Scientist: The target is the flagellar assembly factor FliW from Campylobacter concisus: MIFSVKSPILGFEHIKTMELIELDKFFVKLASKDDETSFTMINPFALRSYEFDIPSYYEELMDIKESSQLRIYNIIVVALPLEKSTVNFVAPIVCNMDNMTLSQVVLDVTKYPQYGQAEMIENFIQK

The starting antibody Fv is: VH: QITLKESGPTLVKPTQTLTLTCTFSGFPSAEFNIEDSWIRQPPGKALEWLASIDNGNFKKNNPSLKSRLTVTKDTSKNQVVLTMTNMDPVDTATYYCAREILGLFGLEYDFVWGQGTLVTVSS VL: DIQMTQSPSSLSTSVGDRVTITCRASQGINNNLAWYQQKPGKAPKLLIYAASNLQSGVASRFSGSGSGTDFTFTISSLQPEDVATYFCQQYFLYPLTFGQGTKLEIK

This is the structural model for those sequences.
Amino acid sequence: MIFSVKSPILGFEHIKTMELIELDKFFVKLASKDDETSFTMINPFALRSYEFDIPSYYEELMDIKESSQLRIYNIIVVALPLEKSTVNFVAPIVCNMDNMTLSQVVLDVTKYPQYGQAEMIENFIQK
Amino acid sequence: QITLKESGPTLVKPTQTLTLTCTFSGFPSAEFNIEDSWIRQPPGKALEWLASIDNGNFKKNNPSLKSRLTVTKDTSKNQVVLTMTNMDPVDTATYYCAREILGLFGLEYDFVWGQGTLVTVSS
Amino acid sequence: DIQMTQSPSSLSTSVGDRVTITCRASQGINNNLAWYQQKPGKAPKLLIYAASNLQSGVASRFSGSGSGTDFTFTISSLQPEDVATYFCQQYFLYPLTFGQGTKLEIK
């Protein structure tokens, strides 16, 4: 699945087109079509309750409507063992599946103090 | 006691739209790590996955039927609804709803099925 | 799509016999493989997940093994109540896909 980037991933503003590749039911790869850059991401709904309001700036950029089919992923920093990997919950990747656009949405940390930028996956595993 | 119950018509005519509802009862409140699915089985044939929806509203449809399928979830009613357009006699099957527990790293996997409902498509 | 090829399609054997059913995936699925039992007029029942993990409440005569592409399901000593159709299913990638089934009968 190929997406047009409407608001860039921070530090990667030159990337305009990305391919989403499903690795398994939980993990995906987001690969740049403009260079060799790639990101590993996780479906956050496998880990926790995760909700936020999308700021109107992003909704306008991606033409998000109430009926829009969205996918939310979070970039991870891969570690070994994999459960030590950290998830960035403050800057989700929002994909609009109706028009194949995506953005990194940067959340207001004062509004969402429960979300961290580097939370370990193992913290969400049922004990 | 945990139950899934499929409801809807058992007979439809060709070209009509099928709407099936799955009602969940007895489940603990689950805000994440579940996925609800529709799966069918034509008489004497293999099971075929149709569509799934999770608590993040991730919707996935079988690509062979993509344009015919809509899945929606109403958490306030504990219901998942399948809509399938342009029914044909080859769509005659038992339709199941099911709930999958998405065990990350293989922890606590489950896949609980309803009884199924036979839908016959004929003139 | 990941195709699941199951063998044999049917099997007739005696009470107390060892039963073996195989399943092959068209590509690697790690251990994301489930085995189901389905009796006539009933929904599938999950027996084994993660290729080898026995589901709670399932008899210990059922077992599974394998990883990658090749998987085996075994009934160590066939019982009369085991007459059913058995399916493998992969849950590694969408679309979720099932084997054609093995109809198990007693002589």

Where do they meet?

Colleague: The antibody loops cover a charged stretch at target Glu22, Asp24 and Lys25, hydrophobic residues including Phe26, Phe45 and Ile125, and a polar patch at Gln69 and Arg71. All structures and binding outcomes here are computed rather than measured. Numbering is sequential along each chain, and residues without a VH or VL label are the target's.

Scientist: VH Asn33 hydrogen-bonds to Phe45 through their backbones, VH Lys60 grazes Glu22 and Arg71, VH Glu100 salt-bridges Lys25, and VH Leu107 touches Ile125. Does combining VH N33V, K60Q, E100D and L107N damage the interface?

Colleague: Yes, predicted binding suffers greatly. No reliable pose emerges, and no single substitution can be blamed.

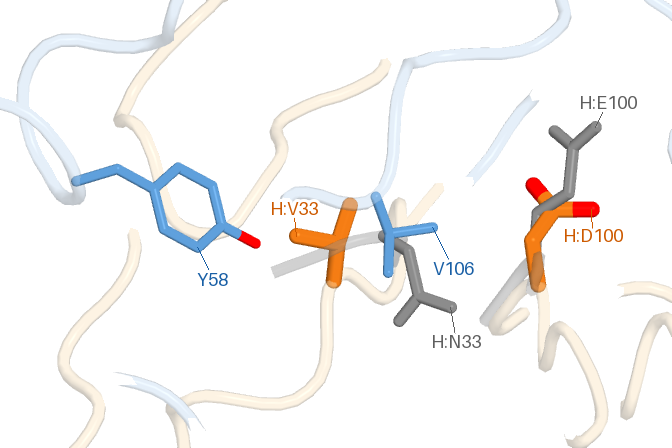
VH N33V and E100D with target Tyr58 and Val106, the old binder overlaid on the new pose (old side chains gray, new orange, target blue). Dashes in these pictures mark polar contacts in a single prediction; a bond that most other predictions lack is treated as absent in the text.

Scientist: VL Tyr94 rests against Lys25. Does VL Y94N favour or disfavour binding?

Colleague: It strongly disfavours predicted binding, leaving the pose uncertain. In this design, the ring may help position Lys25.

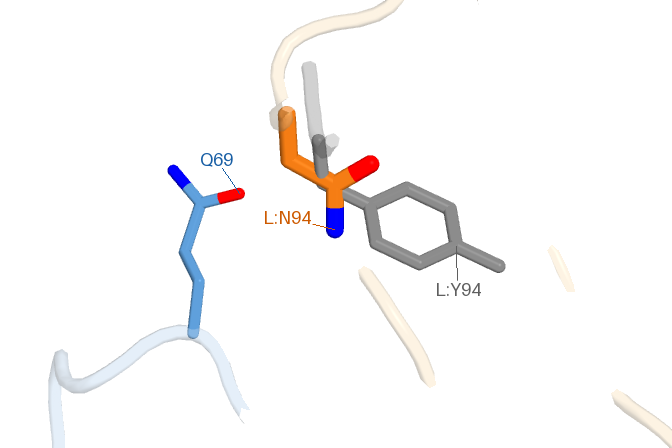
VL Y94N, overlaid, with target Gln69.

Scientist: VH Phe32 contacts Leu47 and Arg48, VH Glu100 pairs with Lys25, VL Phe92 meets Asp24 and the Lys25 backbone, and VL Leu93 touches Glu22 and Asp24. Would VH F32L and E100W with VL F92L and L93W outcompete the running best?

Colleague: No, the variant is predicted to lose badly, with no dependable pose. Replacing a salt-bridging acid with bulky tryptophan may contribute.

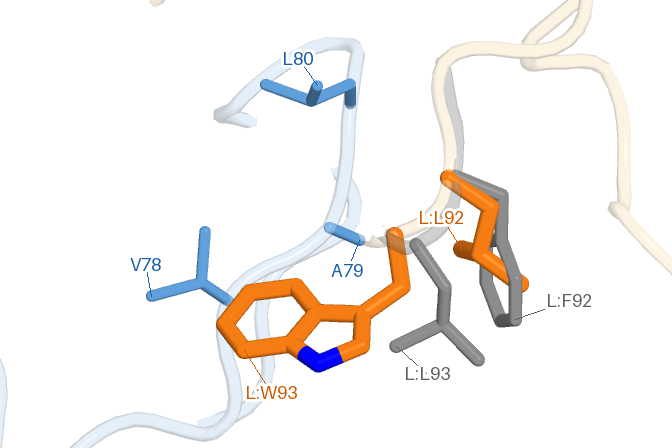
VL F92L and L93W, overlaid, with target Val78, Ala79 and Leu80.

Scientist: Does VL F92K alone, replacing that ring beside Asp24, damage the interface?

Colleague: No, predicted binding holds, though the start remains the running best. Lysine keeps the backbone bond to Lys25 and adds a hydrogen bond to the Leu23 backbone, so the ring seems dispensable.

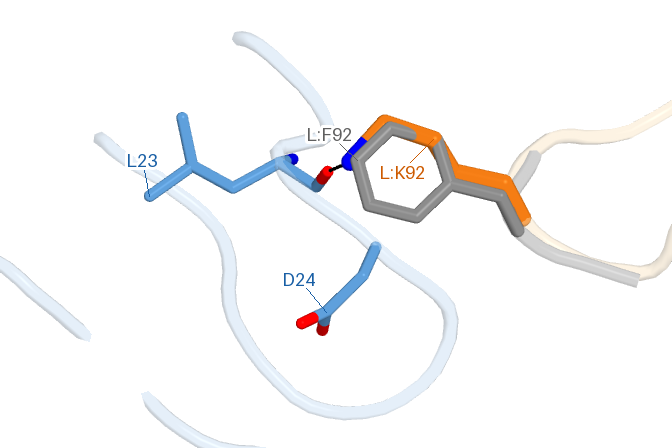
VL F92K with target Leu23 and Asp24.

Scientist: VH Glu31 hydrogen-bonds to Ser49, and VH Phe58 contacts Asn43, Phe45 and Arg71 through Tyr73. Comment on VH E31P and F58Y together with VH F32H and VL F92L, which replace the rings by Arg48 and Asp24.

Colleague: They neither favour nor disfavour predicted binding, and are dropped. Tyrosine hydrogen-bonds to Arg71, while histidine keeps Arg48 and leucine keeps Asp24. Proline finds no steady partner, and the backbone bonds to Lys25 and Phe45 disappear, so gains and losses may cancel.

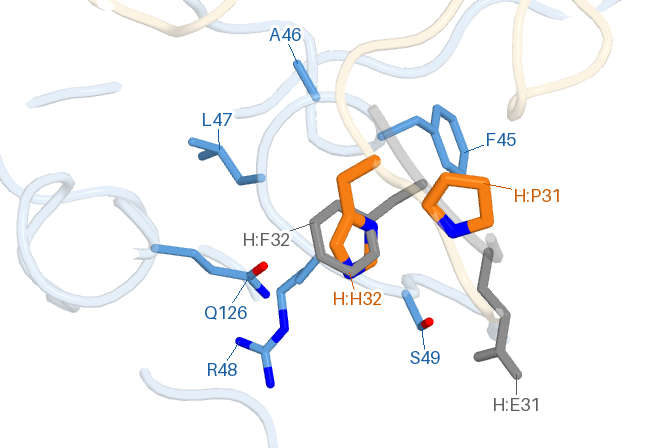
VH F32H and E31P with target Leu47, Arg48 and Ser49.

Scientist: Would VL L93Q, changing the leucine against Glu22 and Asp24, outcompete the running best?

Colleague: No, it is expected to lose heavily. The pose is unresolved, but a polar amide may be a poor substitute for leucine against the carbon portions of those acids.

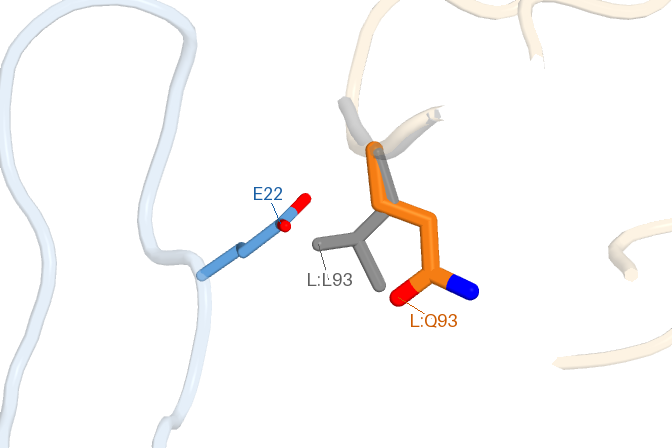
VL L93Q, overlaid, with target Glu22.

Scientist: VL Tyr91 only brushes Lys25. Does VL Y91D harm the interface?

Colleague: Yes, modelled binding suffers severely, without a trustworthy pose. So faint a contact cannot explain that; perhaps the ring supports the antibody's own loops.

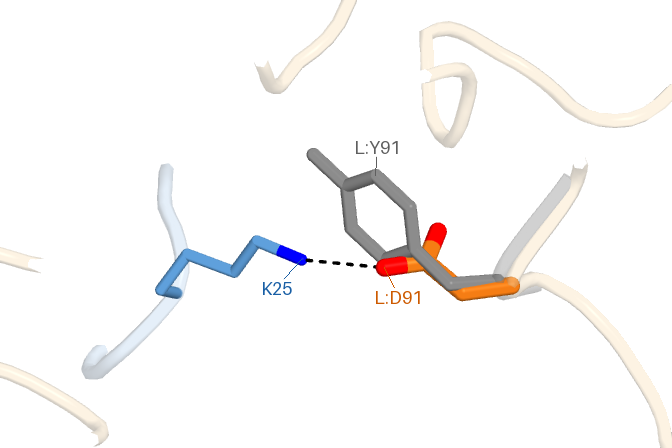
VL Y91D, overlaid, with target Lys25.

Scientist: Take VH E31P and K60Y with VL F92L and Y94N. The old residues respectively bond to Ser49, graze Glu22 and Arg71, meet Asp24 and Lys25, and lean on Lys25. Does this favour binding?

Colleague: It strongly favours predicted binding and becomes the running best. Proline nestles against Leu47, Phe124 and Gln126, tyrosine hydrogen-bonds to Arg71, leucine keeps Asp24, and asparagine skims Lys25. VH Asn33 also shifts from Phe45 to Phe26 and Asn43. The interface seems to settle differently, and no substitution earns the credit alone.

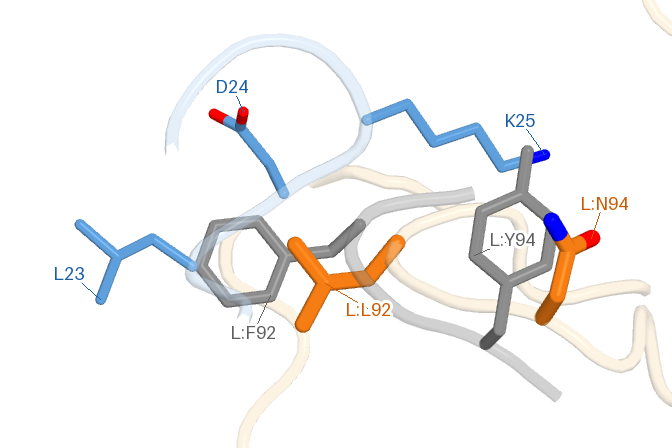
VL F92L and Y94N with target Leu23, Asp24 and Lys25.

Scientist: Besides those VH Asn33 contacts, VH Asn55 now bonds to the Phe45 backbone, VH Leu102 touches Lys25 and Phe26, and VH Leu104 covers Phe26, Phe27 and Ile125. Would VH N33Y, N55Y, L102Y and L104R together outcompete it?

Colleague: No, they are predicted to lose. VH Tyr33 and VH Tyr102 both engage Lys25 and Phe26, but VH Tyr55 loses the backbone bond, and arginine leaves both phenylalanines while reaching Gln126. Those losses may outweigh the additions.

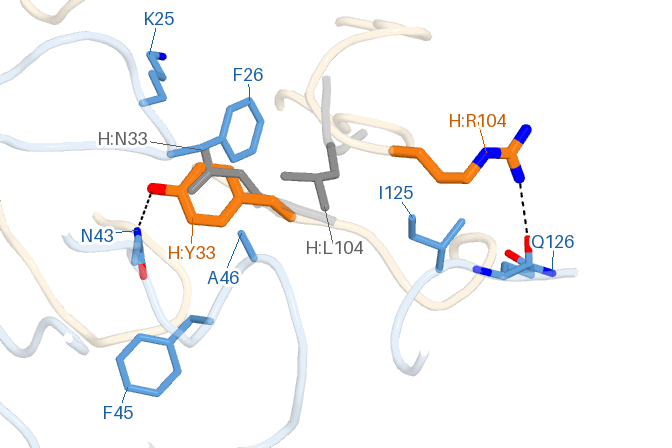
VH N33Y and L104R with target Lys25, Phe26, Asn43, Ile125 and Gln126.

Scientist: VH Ala30 touches Arg48, VH Asn55 bonds to Phe45, VH Asn57 grazes Gln69, and VH Tyr60 bonds to Arg71. Does combining VH A30G, N55L, N57D and Y60H damage the interface?

Colleague: Yes, predicted binding suffers. Leucine still touches Phe45, while the other three make only faint contact. Losing the hydrogen bonds to Phe45 and Arg71 is a plausible cause.

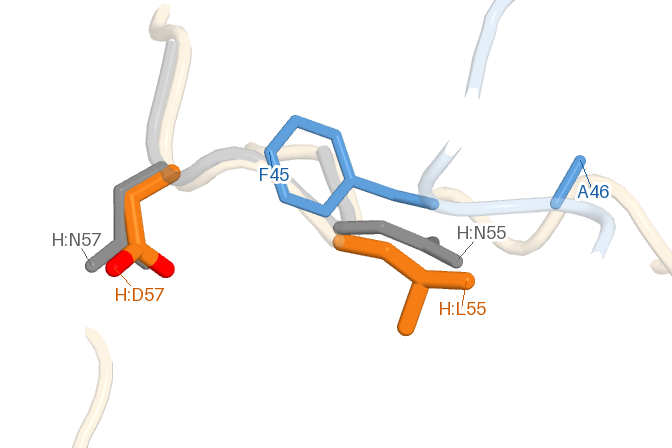
VH N55L and N57D with target Phe45 and Ala46.

Scientist: VL Leu93 still lies against Glu22 and Asp24. Does VL L93Y favour or disfavour binding?

Colleague: It disfavours modelled binding. Tyrosine only skims Glu22 and Leu23, and VH Phe105 loses Ile121 and Ile125. The larger ring probably fits less well.

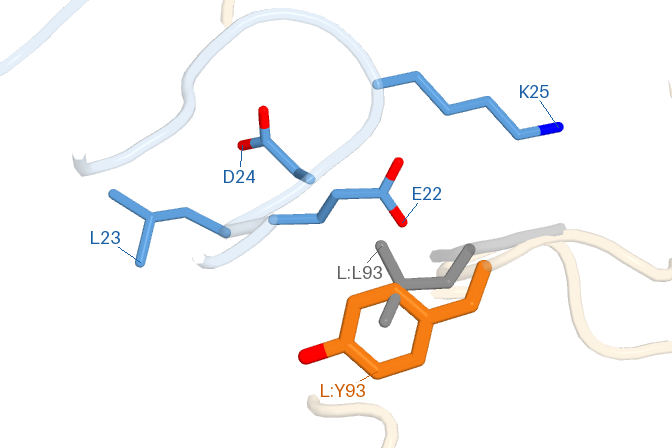
VL L93Y with target Glu22 through Lys25.

Scientist: VH Glu35 salt-bridges Lys25, the VH Lys59 backbone bonds to Gln69, VH Tyr60 bonds to Arg71, and VH Leu102 touches Lys25 and Phe26. Would VH E35D, K59S, Y60D and L102R beat the running best?

Colleague: No, the variant is predicted to lose by far. The aspartates form salt bridges with Lys25 and Arg71, and serine bonds to Gln69, but arginine puts positive charge beside Lys25. That repulsion may contribute.

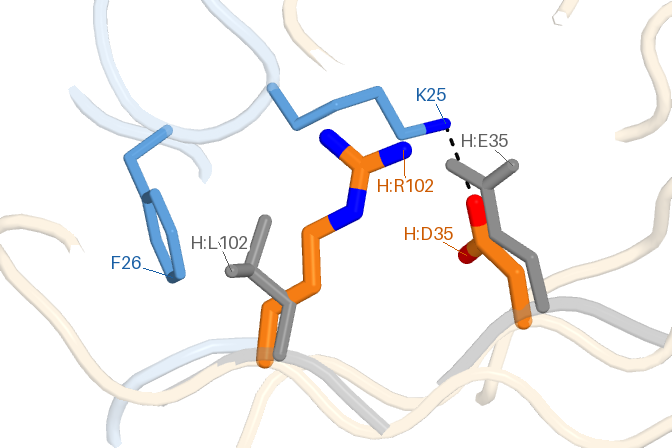
VH L102R and E35D with target Lys25 and Phe26.

Scientist: VH Phe58 sits against Gln69, Arg71 and Met97. Does VH F58Y damage the interface?

Colleague: No, predicted binding benefits slightly, and it is carried forward. The contacts are unchanged, though a hydroxyl may suit these partly polar surroundings.

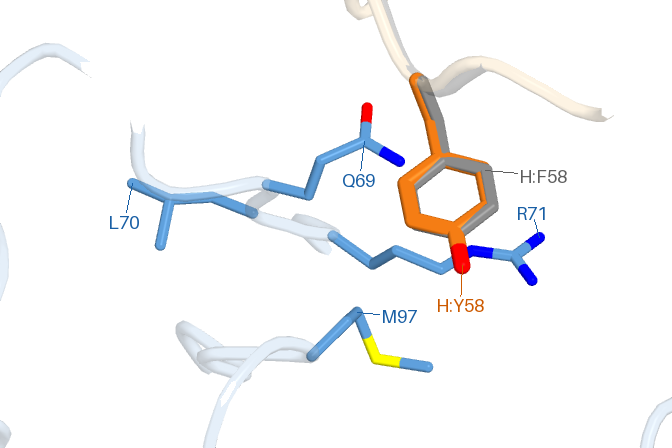
VH F58Y with target Gln69, Arg71 and Met97.

Scientist: VH Asn55 touches Phe45 and bonds to its backbone. Comment on VH N55Q.

Colleague: It slightly favours predicted binding and joins the running best. Glutamine keeps both contacts, its longer reach perhaps placing the amide more comfortably.

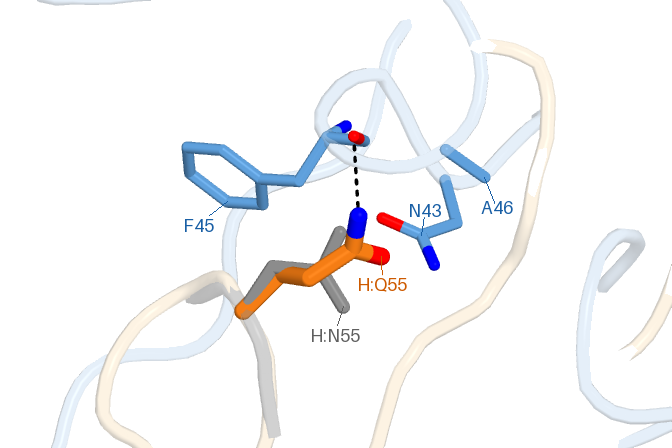
VH N55Q with target Asn43, Phe45 and Ala46.

Scientist: VL Asn94 hardly reaches Lys25. Would VL N94Y outcompete the running best?

Colleague: No, it is predicted to lose heavily. Tyrosine also just brushes Lys25, and VL Leu93 loses Asp24. Since removing this tyrosine hurts the starting design, the preference here seems to depend on the other substitutions.

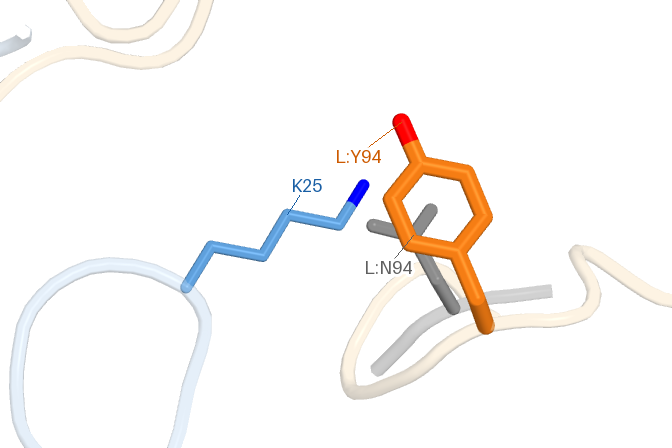
VL N94Y with target Lys25.

Scientist: VH Ala30 grazes Leu47, VH Phe32 shares a backbone bond with Ala46, VH Gly56 skims Phe45, and VH Tyr60 holds Arg71. Do VH A30G, F32Y, G56Q and Y60S together harm the interface?

Colleague: Yes, computed binding suffers. Glycine brushes Gln126, tyrosine keeps the backbone bond, and glutamine adds bonds to Asn43 and the Ile72 backbone. Serine scarcely reaches Arg71, which may cancel those gains and more.

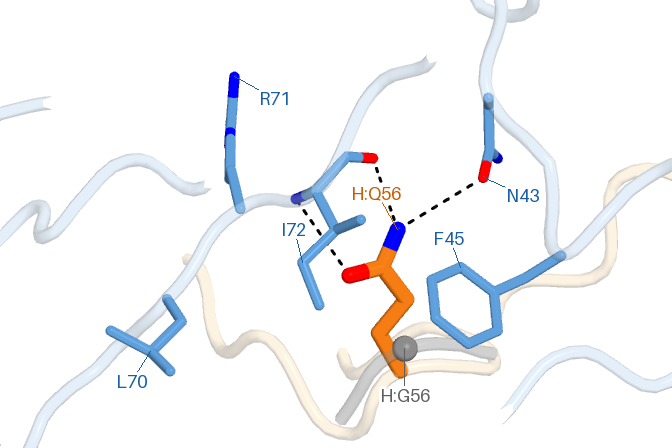
VH G56Q with target Asn43, Phe45 and Ile72.

Scientist: VH Leu104 contacts Phe26 and Ile125. Does VH L104I favour or disfavour binding?

Colleague: It is predicted to do neither, so leucine stays. Isoleucine keeps both contacts and adds Phe27, suggesting that either hydrophobic shape fits.

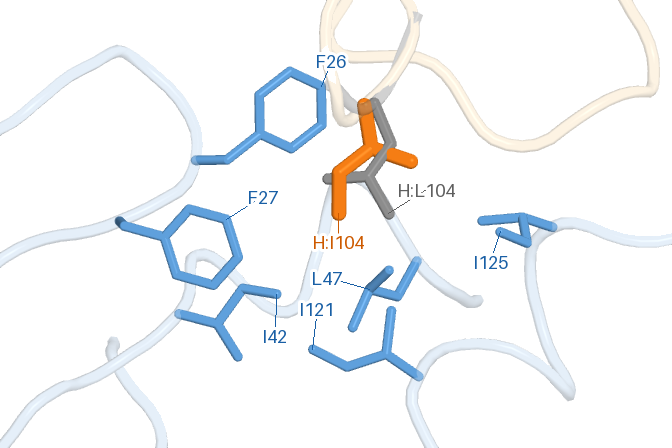
VH L104I with target Phe26, Phe27 and Ile125.

Scientist: Which variant ranks best overall?

Colleague: The one carrying VH E31P, N55Q, F58Y and K60Y with VL F92L and Y94N, predicted to bind far better than the start: VH: QITLKESGPTLVKPTQTLTLTCTFSGFPSAPFNIEDSWIRQPPGKALEWLASIDQGNYKYNNPSLKSRLTVTKDTSKNQVVLTMTNMDPVDTATYYCAREILGLFGLEYDFVWGQGTLVTVSS VL: DIQMTQSPSSLSTSVGDRVTITCRASQGINNNLAWYQQKPGKAPKLLIYAASNLQSGVASRFSGSGSGTDFTFTISSLQPEDVATYFCQQYLLNPLTFGQGTKLEIK

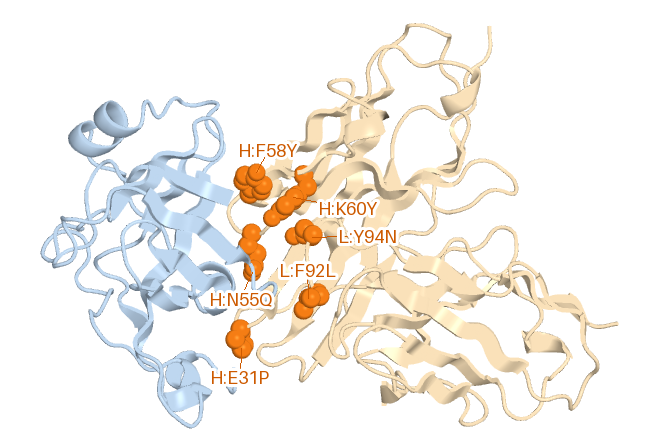
The final complex, target pale blue and binder pale orange, with side chains that differ from the start as orange spheres.

Scientist: What does this target want from a binder?

Colleague: The predictions favour acids at VH 35 and 100 around Lys25, and hydrophobic side chains at VH 102, 104 and 105 over Phe26, Phe27, Leu82 and Ile125. They also favour tyrosine at VH 58 beside Arg71, an amide at VH 55 for the Phe45 backbone, and leucine at VL 93 against Glu22 and Asp24. VH Pro31 on Phe124, VH Tyr60 on Arg71, VL Leu92 and VL Asn94 are supported as a set.

They argue against glutamine or tyrosine at VL 93 and aspartate at VL 91. Less certainly, since the substitutions come in groups, they discourage arginine at VH 102 or 104 and smaller replacements for VH Tyr60. VL 94 needs judging alongside the rest of the design, and extra polar contacts alone do not ensure better predicted binding.